Student: The target is UPF0102 protein DCF89_09415 from Flavobacteriales: MTRKSAHIAIGRKGEIIALEHLRRQGHEILTTNWRHGKGELDIVSTMDQFIIITEVKTRSDSKYGEPHEDVDNRKQELLEETAEAYVNENCIDLELRFDIISITLQPQLLIDHIEDAF

The starting nanobody, numbered sequentially along its chain, is: EVQLVESGGGLVQPGGSLRLSCAASGRTSDIFAMGWYRQAPGKGRELVAGIVPVVDDKGYADSVKGRFTISRDNAKNTLYLQMNSLRPEDTAVYYCAFLKGLGGTVTWNDPDYWGQGTLVTVSS

Backbone model:
């Protein structure tokens, strides 16, 4: 397995773990990797009368520091625009919420789910 | 609702091998992660190895990496720990634990289900 292949596999594992976590928290998953223009929504779900957009950050090893990173202002604006497009396109009249899930896989699993992150 | 029973502990010489088993019963479909912990006399309980079944991701403490292997058999609802090249410092009560993952932060610090433990003694 090349380093590139290992990186892609770890990111995909992070996405699967995040989806499982959200389902266990009571989310209904609507779509993943939804693209519109230059934007992409990692996970779109609904719970408690919200449409929830979840950004997933995955690290393969805790030695590389904290498993979470802030989403900068430019990224936030793009996510907000992309989420607006999603709800308009699907005729959804629910409040938007933006979450971050940070995942570290090795040596120990750590999931840190930050609700209403911005 | 989930019951865990460990077996396979015992006395073994340094350099030897043991395989621990953890038989699970009850409703296991809700389990997010499974692991093996150990507690040496006078010490805290530490995670030795863990598995996240949905992605078959396995992790190990540095002290056992390369020597221990975690695995499971879905058909038998059993978690295993193969322990090779055992050392005296591996002497501990070994526990199997299952994690439901129902919280904003999911870590190995607070498993939902524990077995009774099985003693492993590594001594000449």
């Amino acid at each position: 397995m090349t380093r590139k292949s290992a990186h892609i596999a770890i990111g995909r594992k992070g996405e699967i773990i995040a989806l499982e976590h959200l389902r266990r928290q009571g989310h209904e998953i609507l779509t993943t990797n939804w693209r519109h223009g230059k934007g992409e929504l990692d996970i779109v779900s609904t719970m408690d009368q919200f449409i929830i957009i979840t950004e997933v950050k995955t690290r393969s090893d805790s030695k590389y520091g904290e498993p979470h990173e802030d989403v900068d202002n430019r990224k936030q604006e793009l996510l907000e625009e992309t989420a607006e497009a999603y709800v308009n396109e699907n005729c959804i009249d629910l409040e938007l919420r933006f979450d971050i899930i940070s995942i570290t896989l090795q040596p120990q699993l750590l999931i840190d789910h930050i609700e209403d992150a911005f | 609702e989930v019951q865990l029973v460990e077996s396979g502990g015992g006395l073994v010489q340094p350099g030897g091998s043991l395989r621990l088993s953890c038989a699970a019963s009850g409703r296991t479909s809700d389990i997010f992660a499974m692991g093996w912990y150990r507690q040496a006399p006078g010490k805290g309980r530490e995670l030795v190895a863990g598995i996240v079944p949905v992605v078959d991701d396995k992790g190990y403490a540095d002290s056992v990496k390369g020597r221990f292997t975690i695995s499971r058999d879905n058909a038998k609802n059993t978690l295993y720990l193969q322990m090779n090249s055992l050392r005296p410092e591996d002497t501990a009560v070994y526990y199997c634990a299952f994690l439901k993952g129902l919280g904003g932060t999911v870590t190995w610090n607070d498993p939902d289900y524990w077995g009774q433990g099985t003693l492993v003694t590594v001594s000449s």

All structures and binding outcomes here are computed, not measured.

Is there any predicted binding penalty from G103K+G104S?

Tutor: Yes, a penalty. In CDR3, K103 only grazes target H21 and Q25, as glycine does, and S104 keeps the backbone hydrogen bond to target H113. Binder L102 even gains packing on target Q25, so the contacts don't explain the loss.

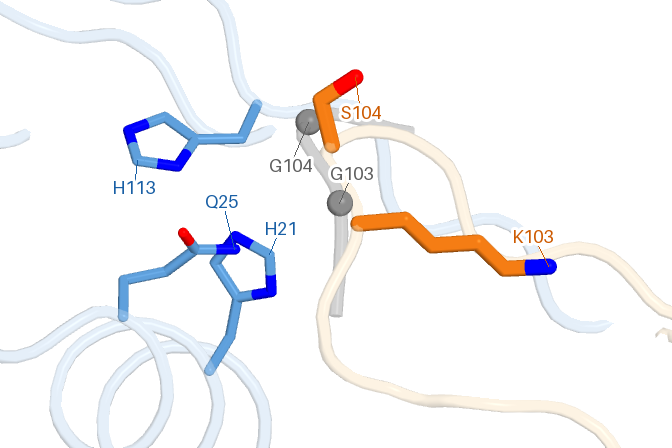
G103K+G104S near target H21, Q25 and H113, with old side chains gray, new ones orange and target residues blue. Each close-up shows one of several predicted models, with close polar atoms joined by dashes; the text goes by what most predictions agree on, which may be fewer bonds.

Student: Might K58R+T107D be expected to bind more poorly?

Tutor: Yes, far more poorly, with no reliable binding arrangement. K58 in CDR2 hardly meets target Q106, while T107 in CDR3 rests against target L110. Aspartate may suit that greasy neighbor badly, but neither substitution is tried alone.

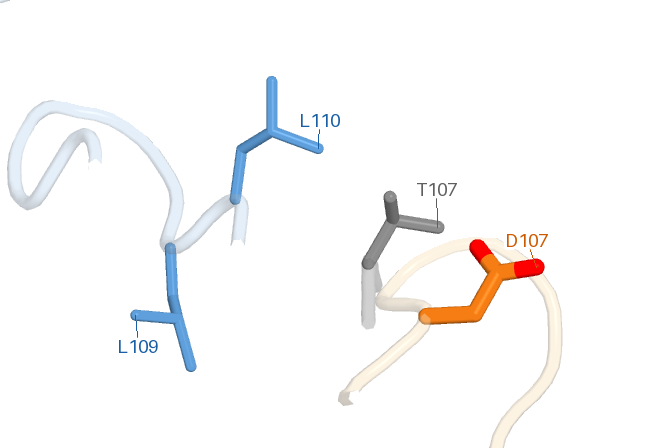
T107D overlaid on the earlier pose, beside target L109 and L110.

Student: Should F32D+V106K bind worse than the working design?

Tutor: Yes, it should be much worse, and its placement is uncertain. F32 in CDR1 lies against target I17, E20, R24, L109 and I111. V106 in CDR3 packs against target I111 and pairs with its backbone. Both substitutions bring charge to hydrophobic contacts, which is probably costly.

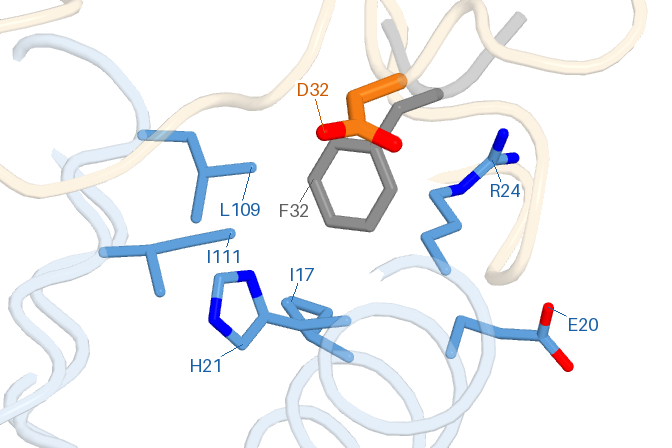
F32D with target I17, E20, H21, R24, L109 and I111.

Student: Does I31S+L102F cost us any predicted binding?

Tutor: Yes, a great deal, and no dependable pose remains. I31 in CDR1 hydrogen-bonds to target R24 through its backbone, and L102 in CDR3 skims target R24 and Q25. Serine has the same backbone, so these contacts leave the cause unclear.

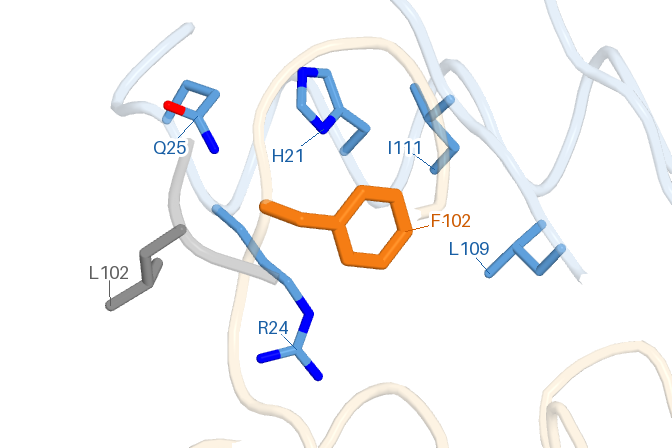
L102F overlaid on the earlier pose, near target H21, R24 and Q25.

Student: Any modelled penalty from F32L+W108Y?

Tutor: None; it's a bonus, and this becomes the working design. L32 packs against only target E20 and R24, while Y108 in CDR3 keeps tryptophan's contacts with target Q108 and L109. The backbones of binder S29, G101 and G103 gain hydrogen bonds to target R24, H21 and Q25, respectively. Perhaps the smaller side chains let the loops settle against that helix.

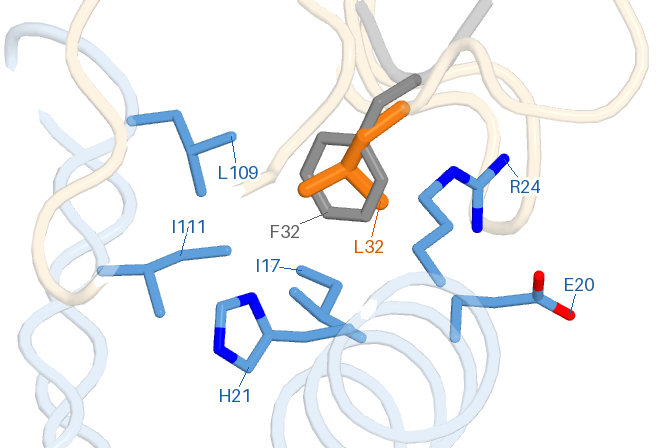
F32L with target I17, E20, H21, R24, L109 and I111.

Student: Would you expect G101V+T107I to bind more poorly?

Tutor: Yes, far poorer binding is expected, without a trustworthy pose. The G101 backbone hydrogen-bonds to target H21 and Q25, and valine might crowd that close approach. T107 now only brushes target Q108, L109 and L110, though its substitution could also contribute.

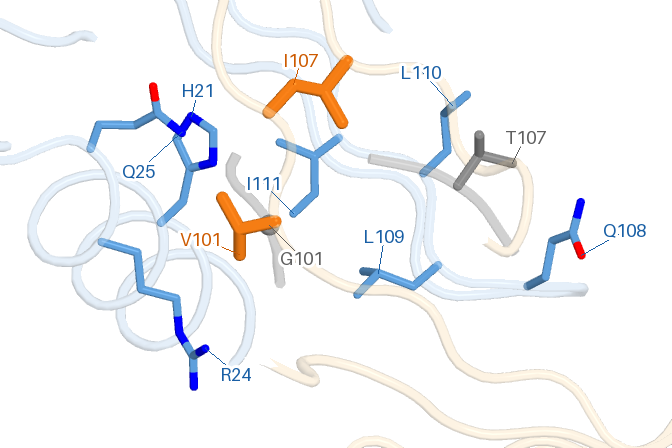
G101V+T107I near target H21, Q25, Q108, L109 and L110.

Student: Is V52I+Y108H predicted to fall below the working design?

Tutor: Yes, far below. In CDR2, I52 keeps valine's packing on target I17 and L109 and adds L105. But H108 only skims target L109, L110 and I111, where tyrosine sits firmly against Q108 and L109. Binder A33, L47 and D57 gain packing, while S29 and I31 lose hydrogen bonds to target R24, and G101 loses its bond to H21. The extra packing seems not to repay those losses.

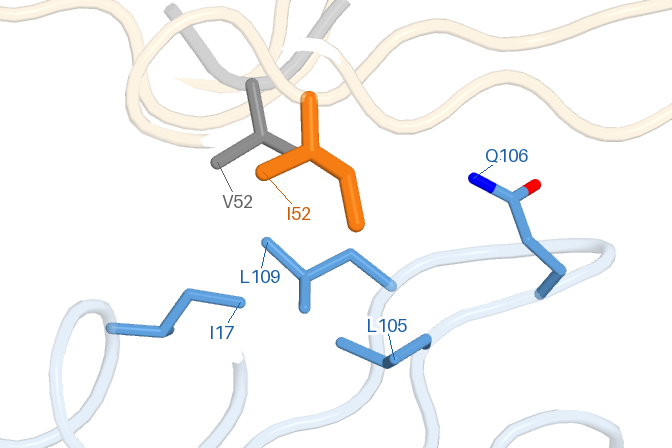
V52I with target I17, L105, Q106 and L109.

Student: Do we lose modelled binding with V55I+L102W?

Tutor: Yes, heavily, and the binder finds no convincing position. V55 in CDR2 nestles against target K13, I16 and I17, and L102 now leans on target R24. Both replacements are larger and may not fit.

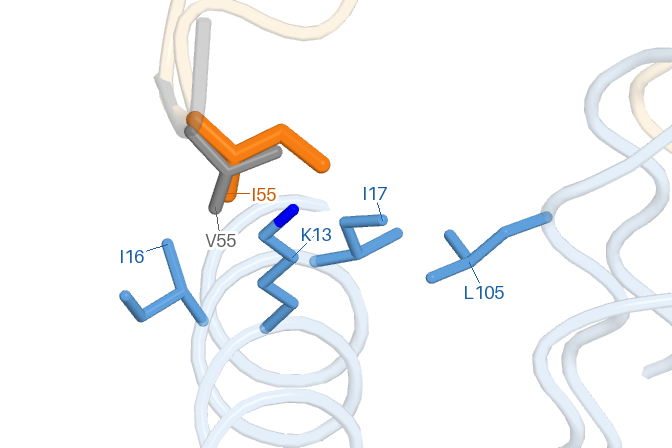
V55I with target K13, I16, I17 and L105.

Student: Is a penalty predicted for A33S+G103A?

Tutor: Yes, a large one, with no reliable pose. A33 in CDR1 lightly touches target L109, and the G103 backbone hydrogen-bonds to target Q25. Glycine may allow a useful loop shape, although the earlier variant carrying lysine there loses less, so size alone is no explanation.

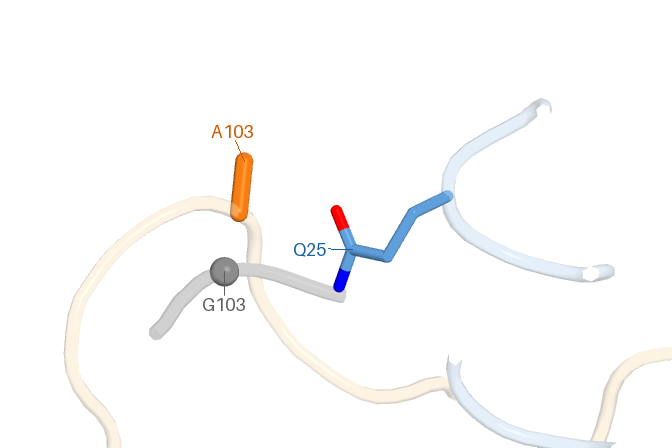
G103A overlaid on the earlier pose, beside target Q25.

Student: Might V55I+N109R be expected to bind less well?

Tutor: Yes, much less well, and its pose is uncertain. N109 in CDR3 scarcely reaches target Q108. Both variants containing V55I fare badly, suggesting a snug fit for valine against target K13, I16 and I17, but each has a second substitution.

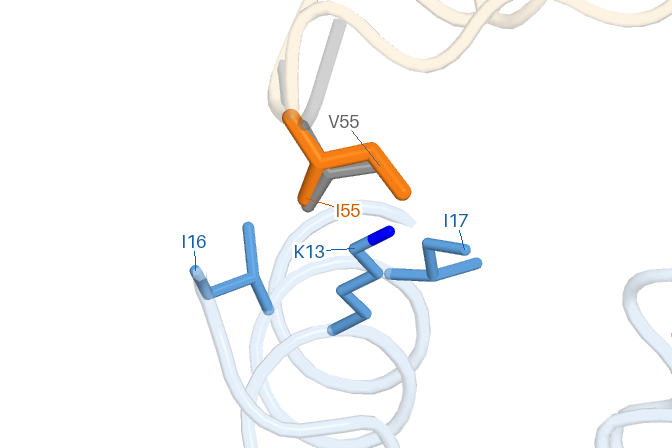
V55I beside target K13, I16 and I17.

Student: Should G104R+V106D bind worse than the working design?

Tutor: Yes, it should be far worse, with no credible pose. G104 and V106 pair their backbones with target H113 and I111, along a strand. Both variants with a charge at 106 lose their footing, so its packing against target I111 may need a nonpolar side chain.

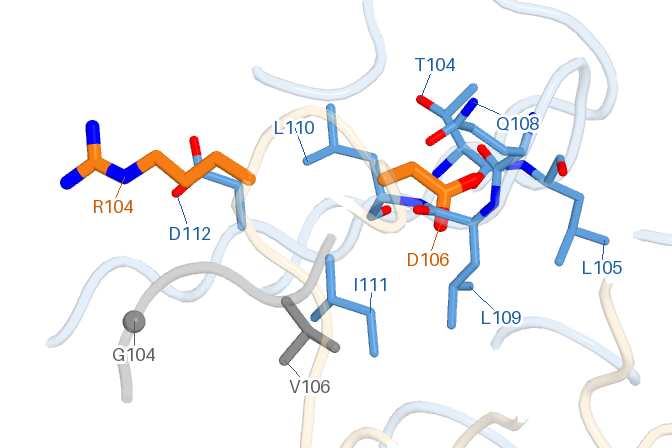
G104R+V106D overlaid on the earlier pose, near target L109, L110, I111 and D112.

Student: Does V52D+Y108F cost anything in the predictions?

Tutor: Yes, a lot, and the arrangement becomes unreliable. Aspartate would put a charge against target I17 and L109, a plausible cause. Phenylalanine removes only the hydroxyl from the ring lying against target Q108 and L109, but its own effect is unknown.

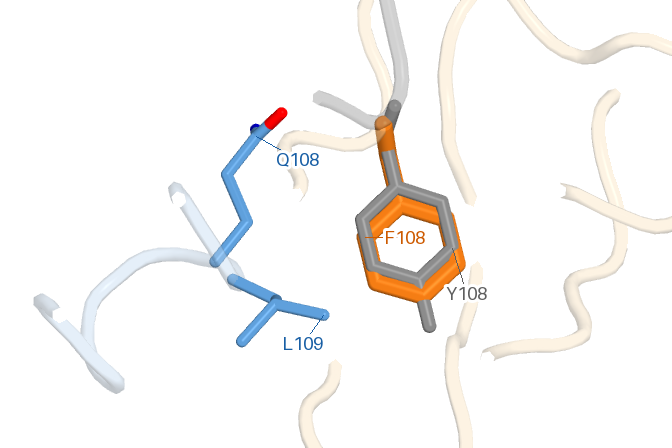
Y108F overlaid on the earlier pose, beside target Q108 and L109.

Student: Any computed penalty from V54I+D57E?

Tutor: None; it's a gain, and we carry both CDR2 substitutions forward. V54 packs against target I16 alone, whereas I54 also reaches I17 and E20. E57 keeps aspartate's salt bridge to target K13, adding packing on L105 and a hydrogen bond to Q106. The backbone of binder K58 also bonds to target Q106. One extra carbon each appears to extend their reach while preserving their chemistry.

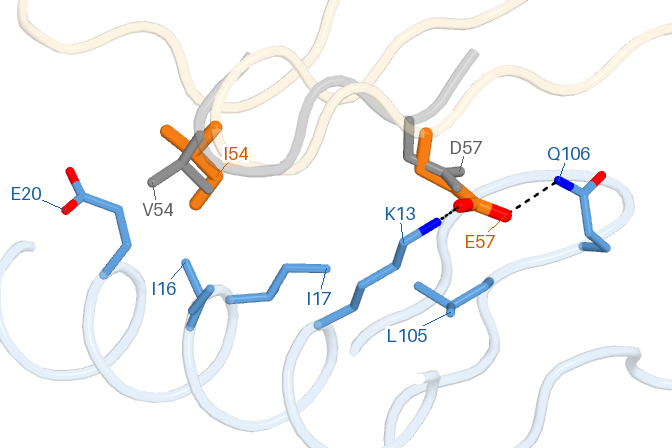
V54I+D57E with target K13, I16, I17, E20, L105 and Q106.

Student: Might G104T+T105K be expected to bind more poorly?

Tutor: No; it should bind better, and it becomes the working design. T104 keeps the backbone bond to target H113 and adds packing against H113 and E115. K105 gives up threonine's hydrogen bond to target D112 and merely brushes L110, I111 and D112. Binder T107 regains packing on target L110, while L32 loosens from target E20 and G101 loses its bond to target H21. Threonine's new packing may drive the gain, but it is never isolated.

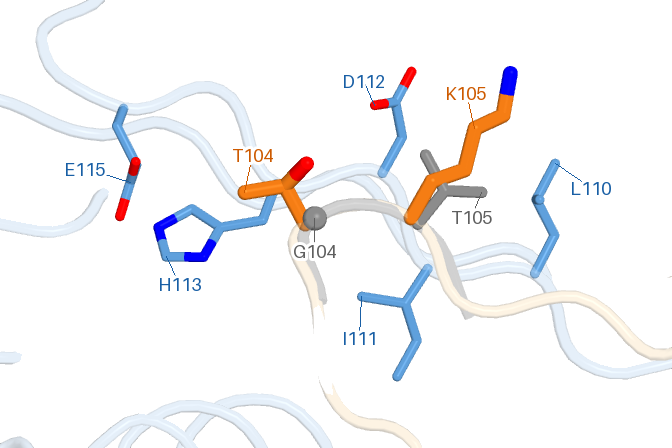
G104T+T105K with target L110, I111, D112, H113 and E115.

Student: Is I31T+L32G predicted to bind worse than the working design?

Tutor: Yes, far worse, with no dependable pose. The I31 backbone bonds to target R24, while L32 now only grazes target E20, R24, L109 and I111. Losing hydrophobic bulk might leave CDR1 poorly supported.

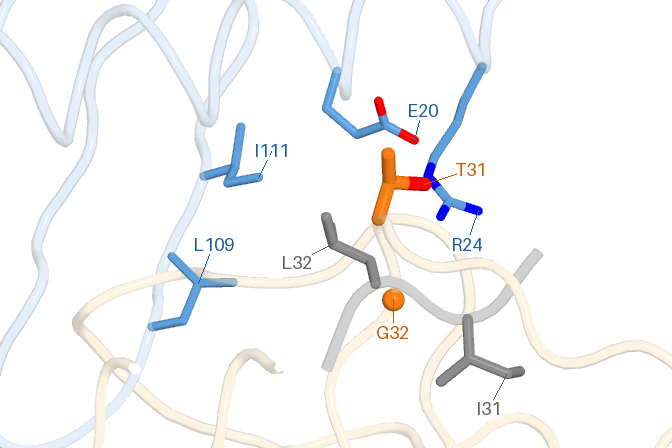
I31T+L32G overlaid on the earlier pose, near target E20, R24, L109 and I111.

Student: Which design comes out best overall?

Tutor: The one carrying F32L+V54I+D57E+G104T+T105K+W108Y. It is predicted to bind far better than the start, with a confidently modelled interface: EVQLVESGGGLVQPGGSLRLSCAASGRTSDILAMGWYRQAPGKGRELVAGIVPIVDEKGYADSVKGRFTISRDNAKNTLYLQMNSLRPEDTAVYYCAFLKGLGTKVTYNDPDYWGQGTLVTVSS

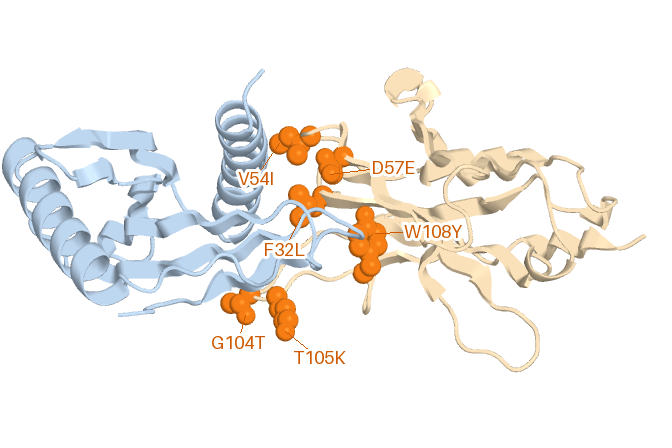
The final complex, with the target pale blue, the binder pale orange and side chains that differ from the start as orange spheres.

Student: What does this target want from a binder?

Tutor: The predictions favor hydrophobic V52, I54 and V55 in CDR2 around target I16 and I17, plus acidic E57 reaching target K13 and Q106. In CDR3, they favor T104 and nonpolar V106 pairing backbones with target H113 and I111, T107 against target L110, and aromatic Y108 against target Q108 and L109. Framework L47 also meets target Q108. The backbones of binder D30, I31, K100 and G103 hold target R24 and Q25, with leucine favored at binder positions 32 and 102.

The predictions disfavor variants with charges at binder positions 32, 52, 106 or 107, more bulk at 55 or 102, small polar residues at 31, or replacements for G101 and G103. Since every substitution comes in a pair, each of these preferences is an inference.